The target is a GAF domain-containing protein from Comamonadaceae, possibly one domain of it.

Target sequence: MKSRSRFIDEEAARLAVSLARPAIEAALRDAAVSGQHVLHLVVLDPASPPGACRFEEALLYEQTLGRQDRTTWDADYATYARDKAALSWRHGMDSRRLQLLEPHRLGAEDHLVWGGVCLDGIVVAASGAMPQWDETFSFWVAGALRAIAYERALSQAT

Starting binder sequence: MRERRRSIREMAYRAYHPVPLANPDEEGLKRFERVVRRVAKKFPPVPKTGGQFENFMRELQKALRE

All structures and outcomes here are computational predictions, and none comes from an assay.

The first variant is G50S+G51S+R58S, in binder helix 3. G50 grazes target Y77, G128, A129 and M130, the G51 backbone hydrogen-bonds to target Y77, and R58 forms a salt bridge with target D83. It scores far below the starting sequence, which remains the parent, and has no reliable pose. Crowding at the glycines or removing the charge could be responsible.

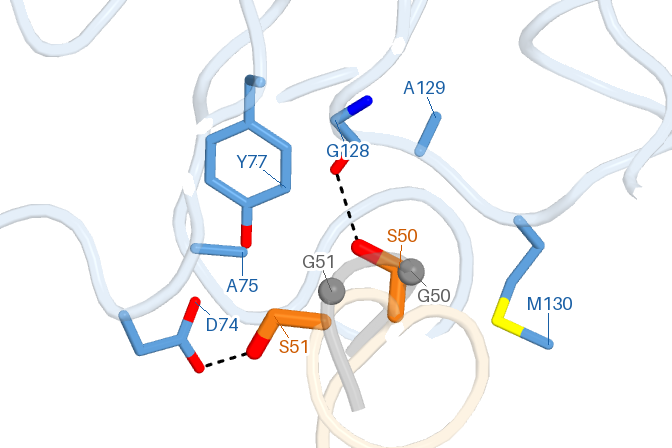
G50S and G51S near target Y77, G128, A129 and M130, with old side chains gray, new ones orange and target residues blue. Each close-up shows one of several predicted models, with close polar atoms joined by dashes; a bond that most other predictions lack is treated as absent in the text.

P18V+E54M alters two helices. Binder P18, in helix 1, brushes target P103. E54, in helix 3, lies against target Y80, H111 and V113, pairs with K84 and hydrogen-bonds to Y80, H111 and S127, despite the like charge of nearby D134. The variant ranks lower than the parent sequence. V18 only skims Q99 and P103, while M54 rests on Y80, K84 and V113 without polar bonds, the likelier cost.

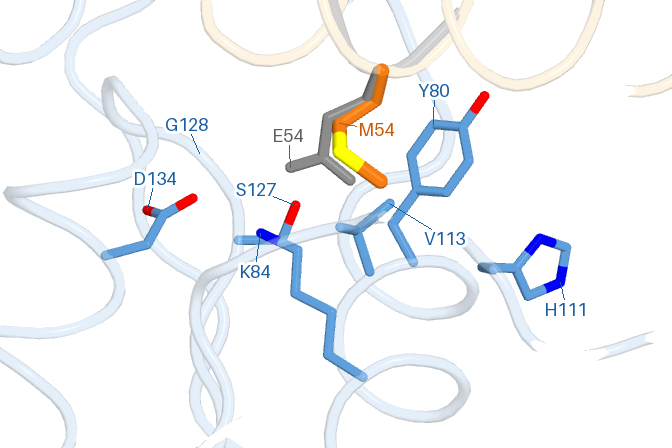
E54M among target Y80, K84, H111, V113 and S127.

E54Y changes that same glutamate alone. This ranks worse, and no dependable pose emerges. A bulky, neutral ring probably cannot replace a carboxylate beside target K84.

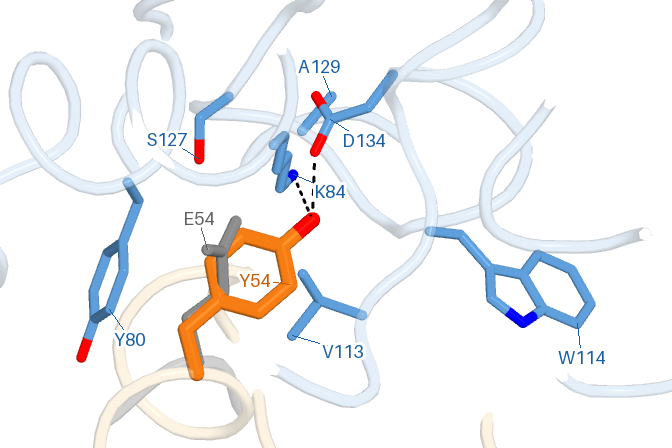
E54Y with target Y80, K84, V113 and S127.

R14E+A15F+A22L lies in binder helix 1, where A15 lightly touches target L112 and the other two make no lasting contact. It scores above the parent sequence and replaces it. F15 reaches target V113, W114 and P131, while E14 and L22 stay clear and binder E54 loses its bond to H111. Covering that nonpolar patch plausibly helps, though no mutation is tested alone.

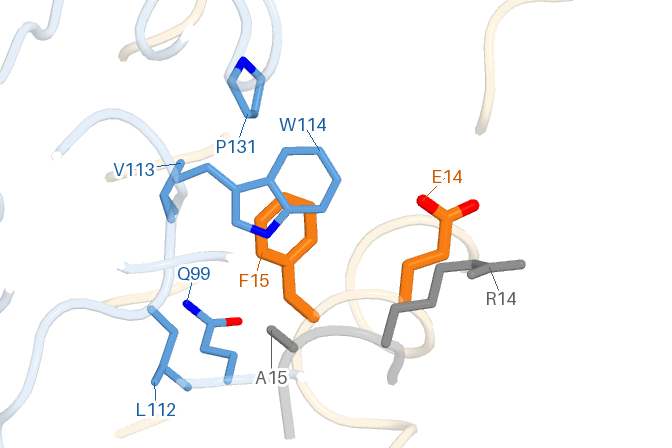
A15F and R14E with target L112, V113, W114 and P131.

M11W replaces a helix 1 methionine that rests on target P131. The ranking is essentially unchanged, so M11 stays. Tryptophan also covers target W114 and M130, but binder M57 leaves target L112, perhaps offsetting the gain.

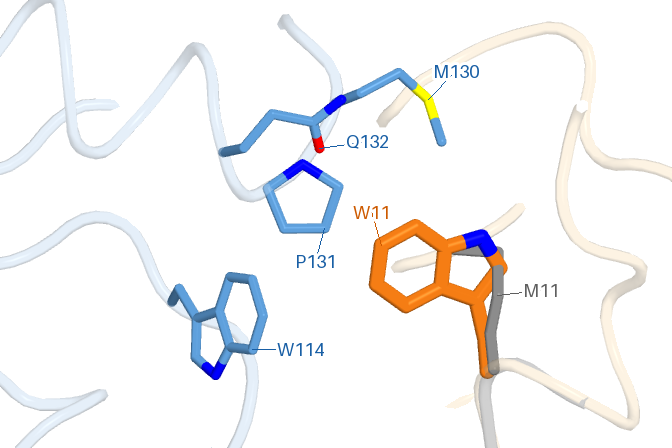
M11W beside target W114, M130 and P131.

F15H swaps the binder ring lying on target V113, W114 and P131. The variant ranks higher and becomes the parent sequence. H15 keeps those contacts and hydrogen-bonds to the W114 backbone, while its own backbone bonds to target Q99. Elsewhere, binder E14 meets W114, R6 bonds to Q132 and E54 regains H111, though M57 leaves L112. Histidine probably suits this spot because it can both pack and satisfy a backbone polar group.

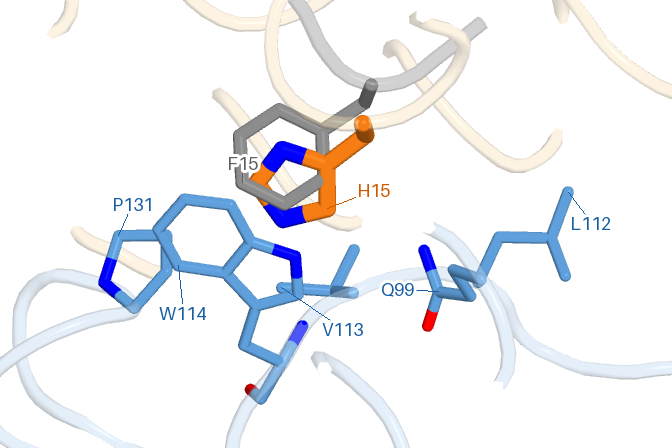
F15H with target Q99, V113, W114 and P131.

P20L removes a binder helix 1 proline with no persistent target contact. It ranks better and is carried forward. L20 also stays off the target, but binder P18 now settles against target Q99, and L22 against H104. The benefit seems indirect, perhaps because restoring a backbone NH lets the helix adjust.

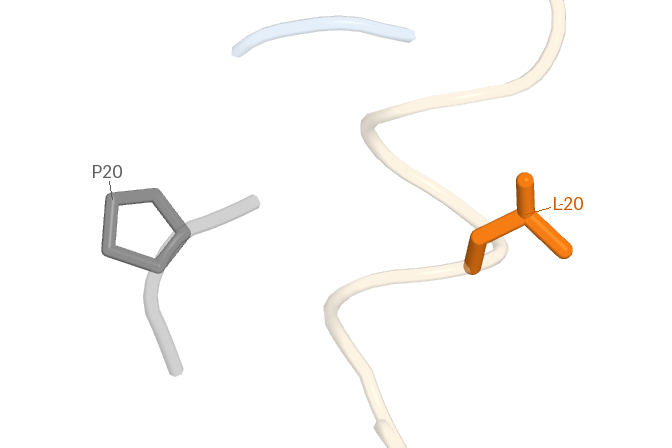
P20L, with the old binder laid onto the new pose and no target residue close enough to draw.

P18A trims the binder proline that now sits on target Q99, L100 and P103. It scores level with the parent sequence and is not kept. Alanine retains L100 and P103, suggesting that packing on Q99 is dispensable.

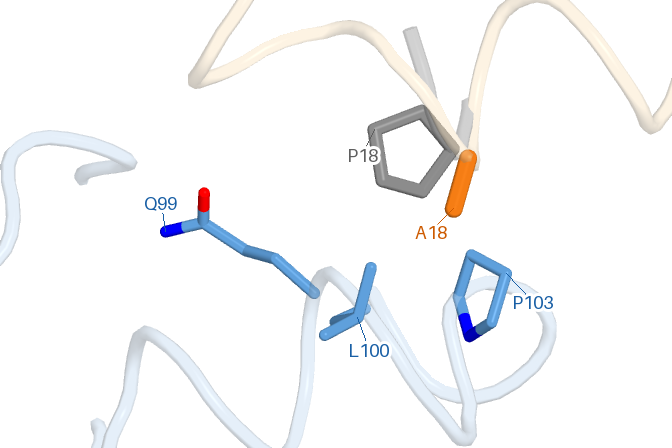
P18A facing target Q99, L100 and P103.

F53W enlarges a binder helix 3 ring that lies on target V113 and P131. The result ranks lower. W53 holds only P131, and binder H15 loses V113, P131 and the W114 backbone, despite forming another bond to W114. New contacts from binder M57 and Q61 do not compensate. The larger ring probably disturbs the patch it shares with H15.

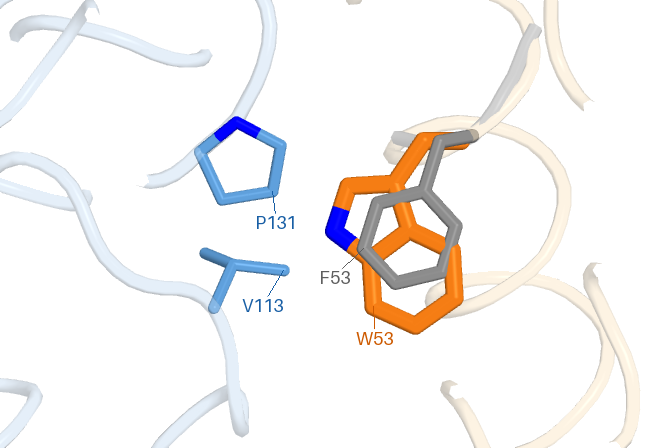
F53W beside target V113 and P131.

F43Y adds a hydroxyl to a binder loop residue with no stable target contact. The variant ranks about the same, and the parent sequence stands. Y43 also stays clear of the target, consistent with a position outside the interface.

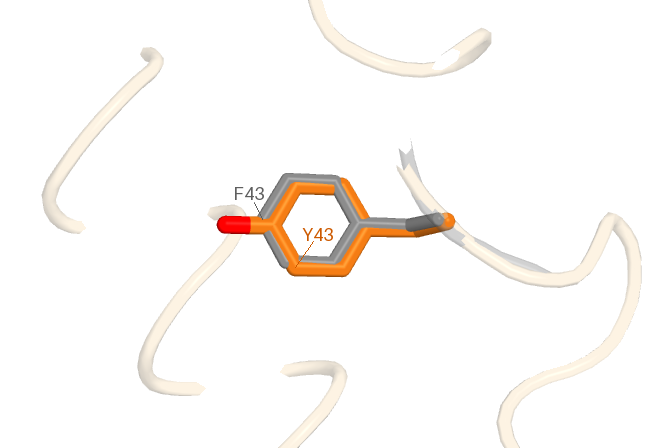
F43Y, with no target residue near enough to draw.

F53Y makes the same substitution on the binder ring over target V113 and P131. It scores below the parent sequence. Tyrosine keeps both contacts and binder R5 bonds to the target A31 backbone, but E14 leaves target W114 and L22 leaves H104. The hydroxyl may fit this nonpolar site poorly and nudge helix 1.

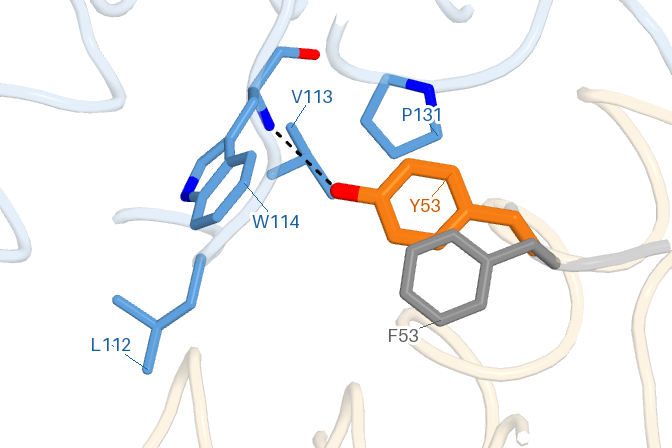
F53Y with target L112, V113, W114 and P131.

Q52Y replaces a binder helix 3 glutamine that just reaches target D74. This variant ranks worse. Y52 lies against D74, and binder M11 and N55 gain contacts, but the backbone hydrogen bond between binder K48 and target G35 disappears. The ring may displace the neighboring binder loop.

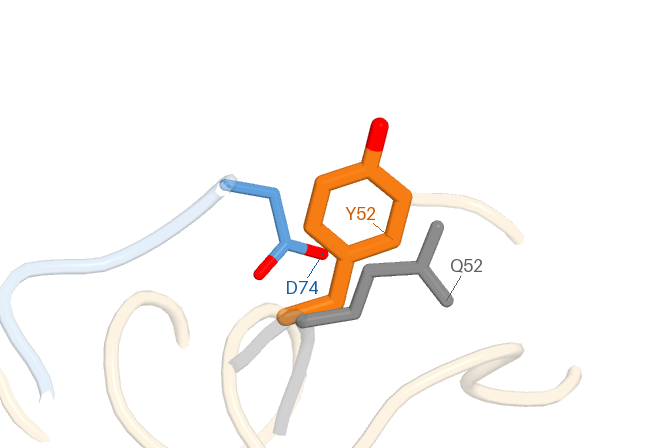
Q52Y next to target D74.

E3R+R6P changes the binder's N-terminal loop, where neither residue now holds a steady target contact. It ranks higher and becomes the parent sequence. Neither new residue engages the target, so the contacts do not explain the gain.

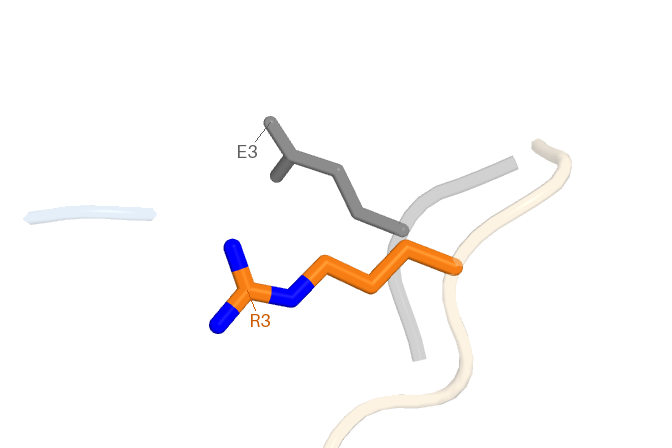
E3R, with no target residue within drawing range.

In E54H+Q61T, both mutations fall in binder helix 3. E54 pairs with target K84 and bonds to H111 and S127, while Q61 lies on target L112 and bonds to the D110 and L112 backbones. The pair scores below the parent sequence. H54 merely rests on Y80 and V113, the shorter T61 hardly reaches A108 and D110, and binder H15 loses its bonds to Q99 and W114. Either mutation could be responsible, though the result fits a preference for glutamate at 54.

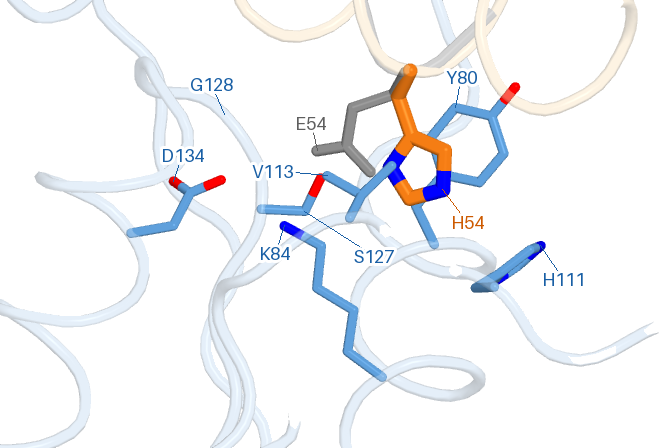
E54H among target Y80, K84, H111, V113 and S127.

F53M puts a flexible chain in place of the binder ring on target V113 and P131. It ranks far lower. M53 only grazes both, and binder H15, T49 and Q61 lose contacts with target Q99, D74 and L112, respectively. Together with the tryptophan and tyrosine variants, this suggests that the site needs a flat, nonpolar ring of phenylalanine's size.

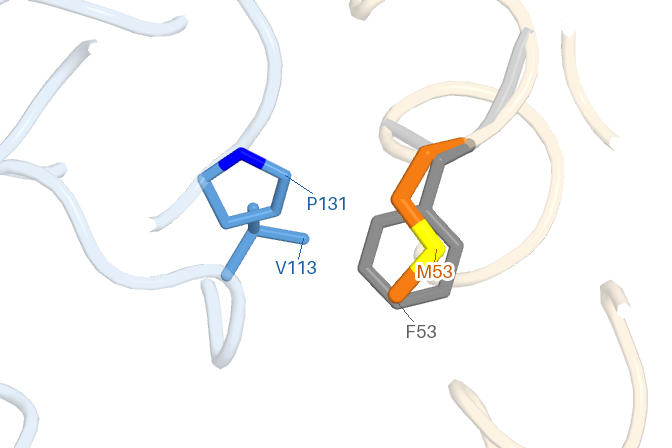
F53M beside target V113 and P131.

M11Q+P18M alters binder helix 1, where M11 rests on target P131 and P18 on Q99, L100 and P103. The variant ranks far worse. Q11 scarcely touches M130 and P131, M18 keeps only L100 and P103, and binder H15, Q61 and R65 lose contacts too. Since P18A gives up Q99 harmlessly, the likelier causes are the polar side chain at 11 or the long one at 18.

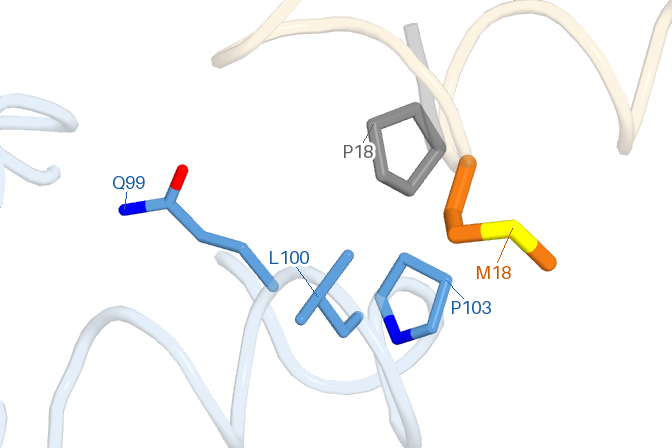
P18M facing target Q99, L100 and P103.

The best design carries E3R+R6P+R14E+A15H+P20L+A22L. It ranks far better than the start, with a confidently predicted interface.

Final binder sequence: MRRRRPSIREMAYEHYHPVLLLNPDEEGLKRFERVVRRVAKKFPPVPKTGGQFENFMRELQKALRE

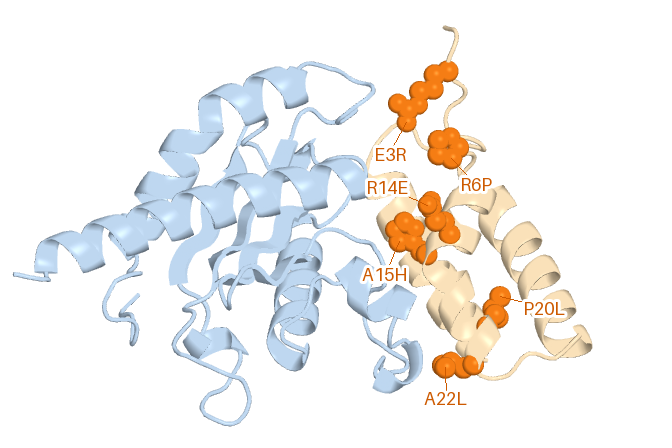
The final complex, with the target pale blue, the binder pale orange and side chains that differ from the start as orange spheres.

The predictions favor a binder that covers target V113, W114 and P131 with well-matched side chains: phenylalanine at binder position 53, histidine at 15 to pack and bond to the W114 backbone, and methionine or tryptophan at 11. They also favor glutamate at 54, facing target K84, H111 and S127. Proline or alanine serves at 18, against target L100 and P103. Away from the target, leucine outranks proline at 20, and R3 with P6 helps for unclear reasons.

Other features are supported only by combined mutations: binder glycines 50 and 51 near target Y77, R58 on Y80, Q61 reaching the D110 and L112 backbones, and L22 on P103 and H104. Binder Y16, T49, N55, M57 and R65 also contact the target but are untested.

The predictions argue against larger, more polar or flexible replacements for binder F53, neutral replacements for E54, and tyrosine at 52. Extra contact alone is no guarantee of a higher rank, especially when it comes with losses elsewhere in the interface.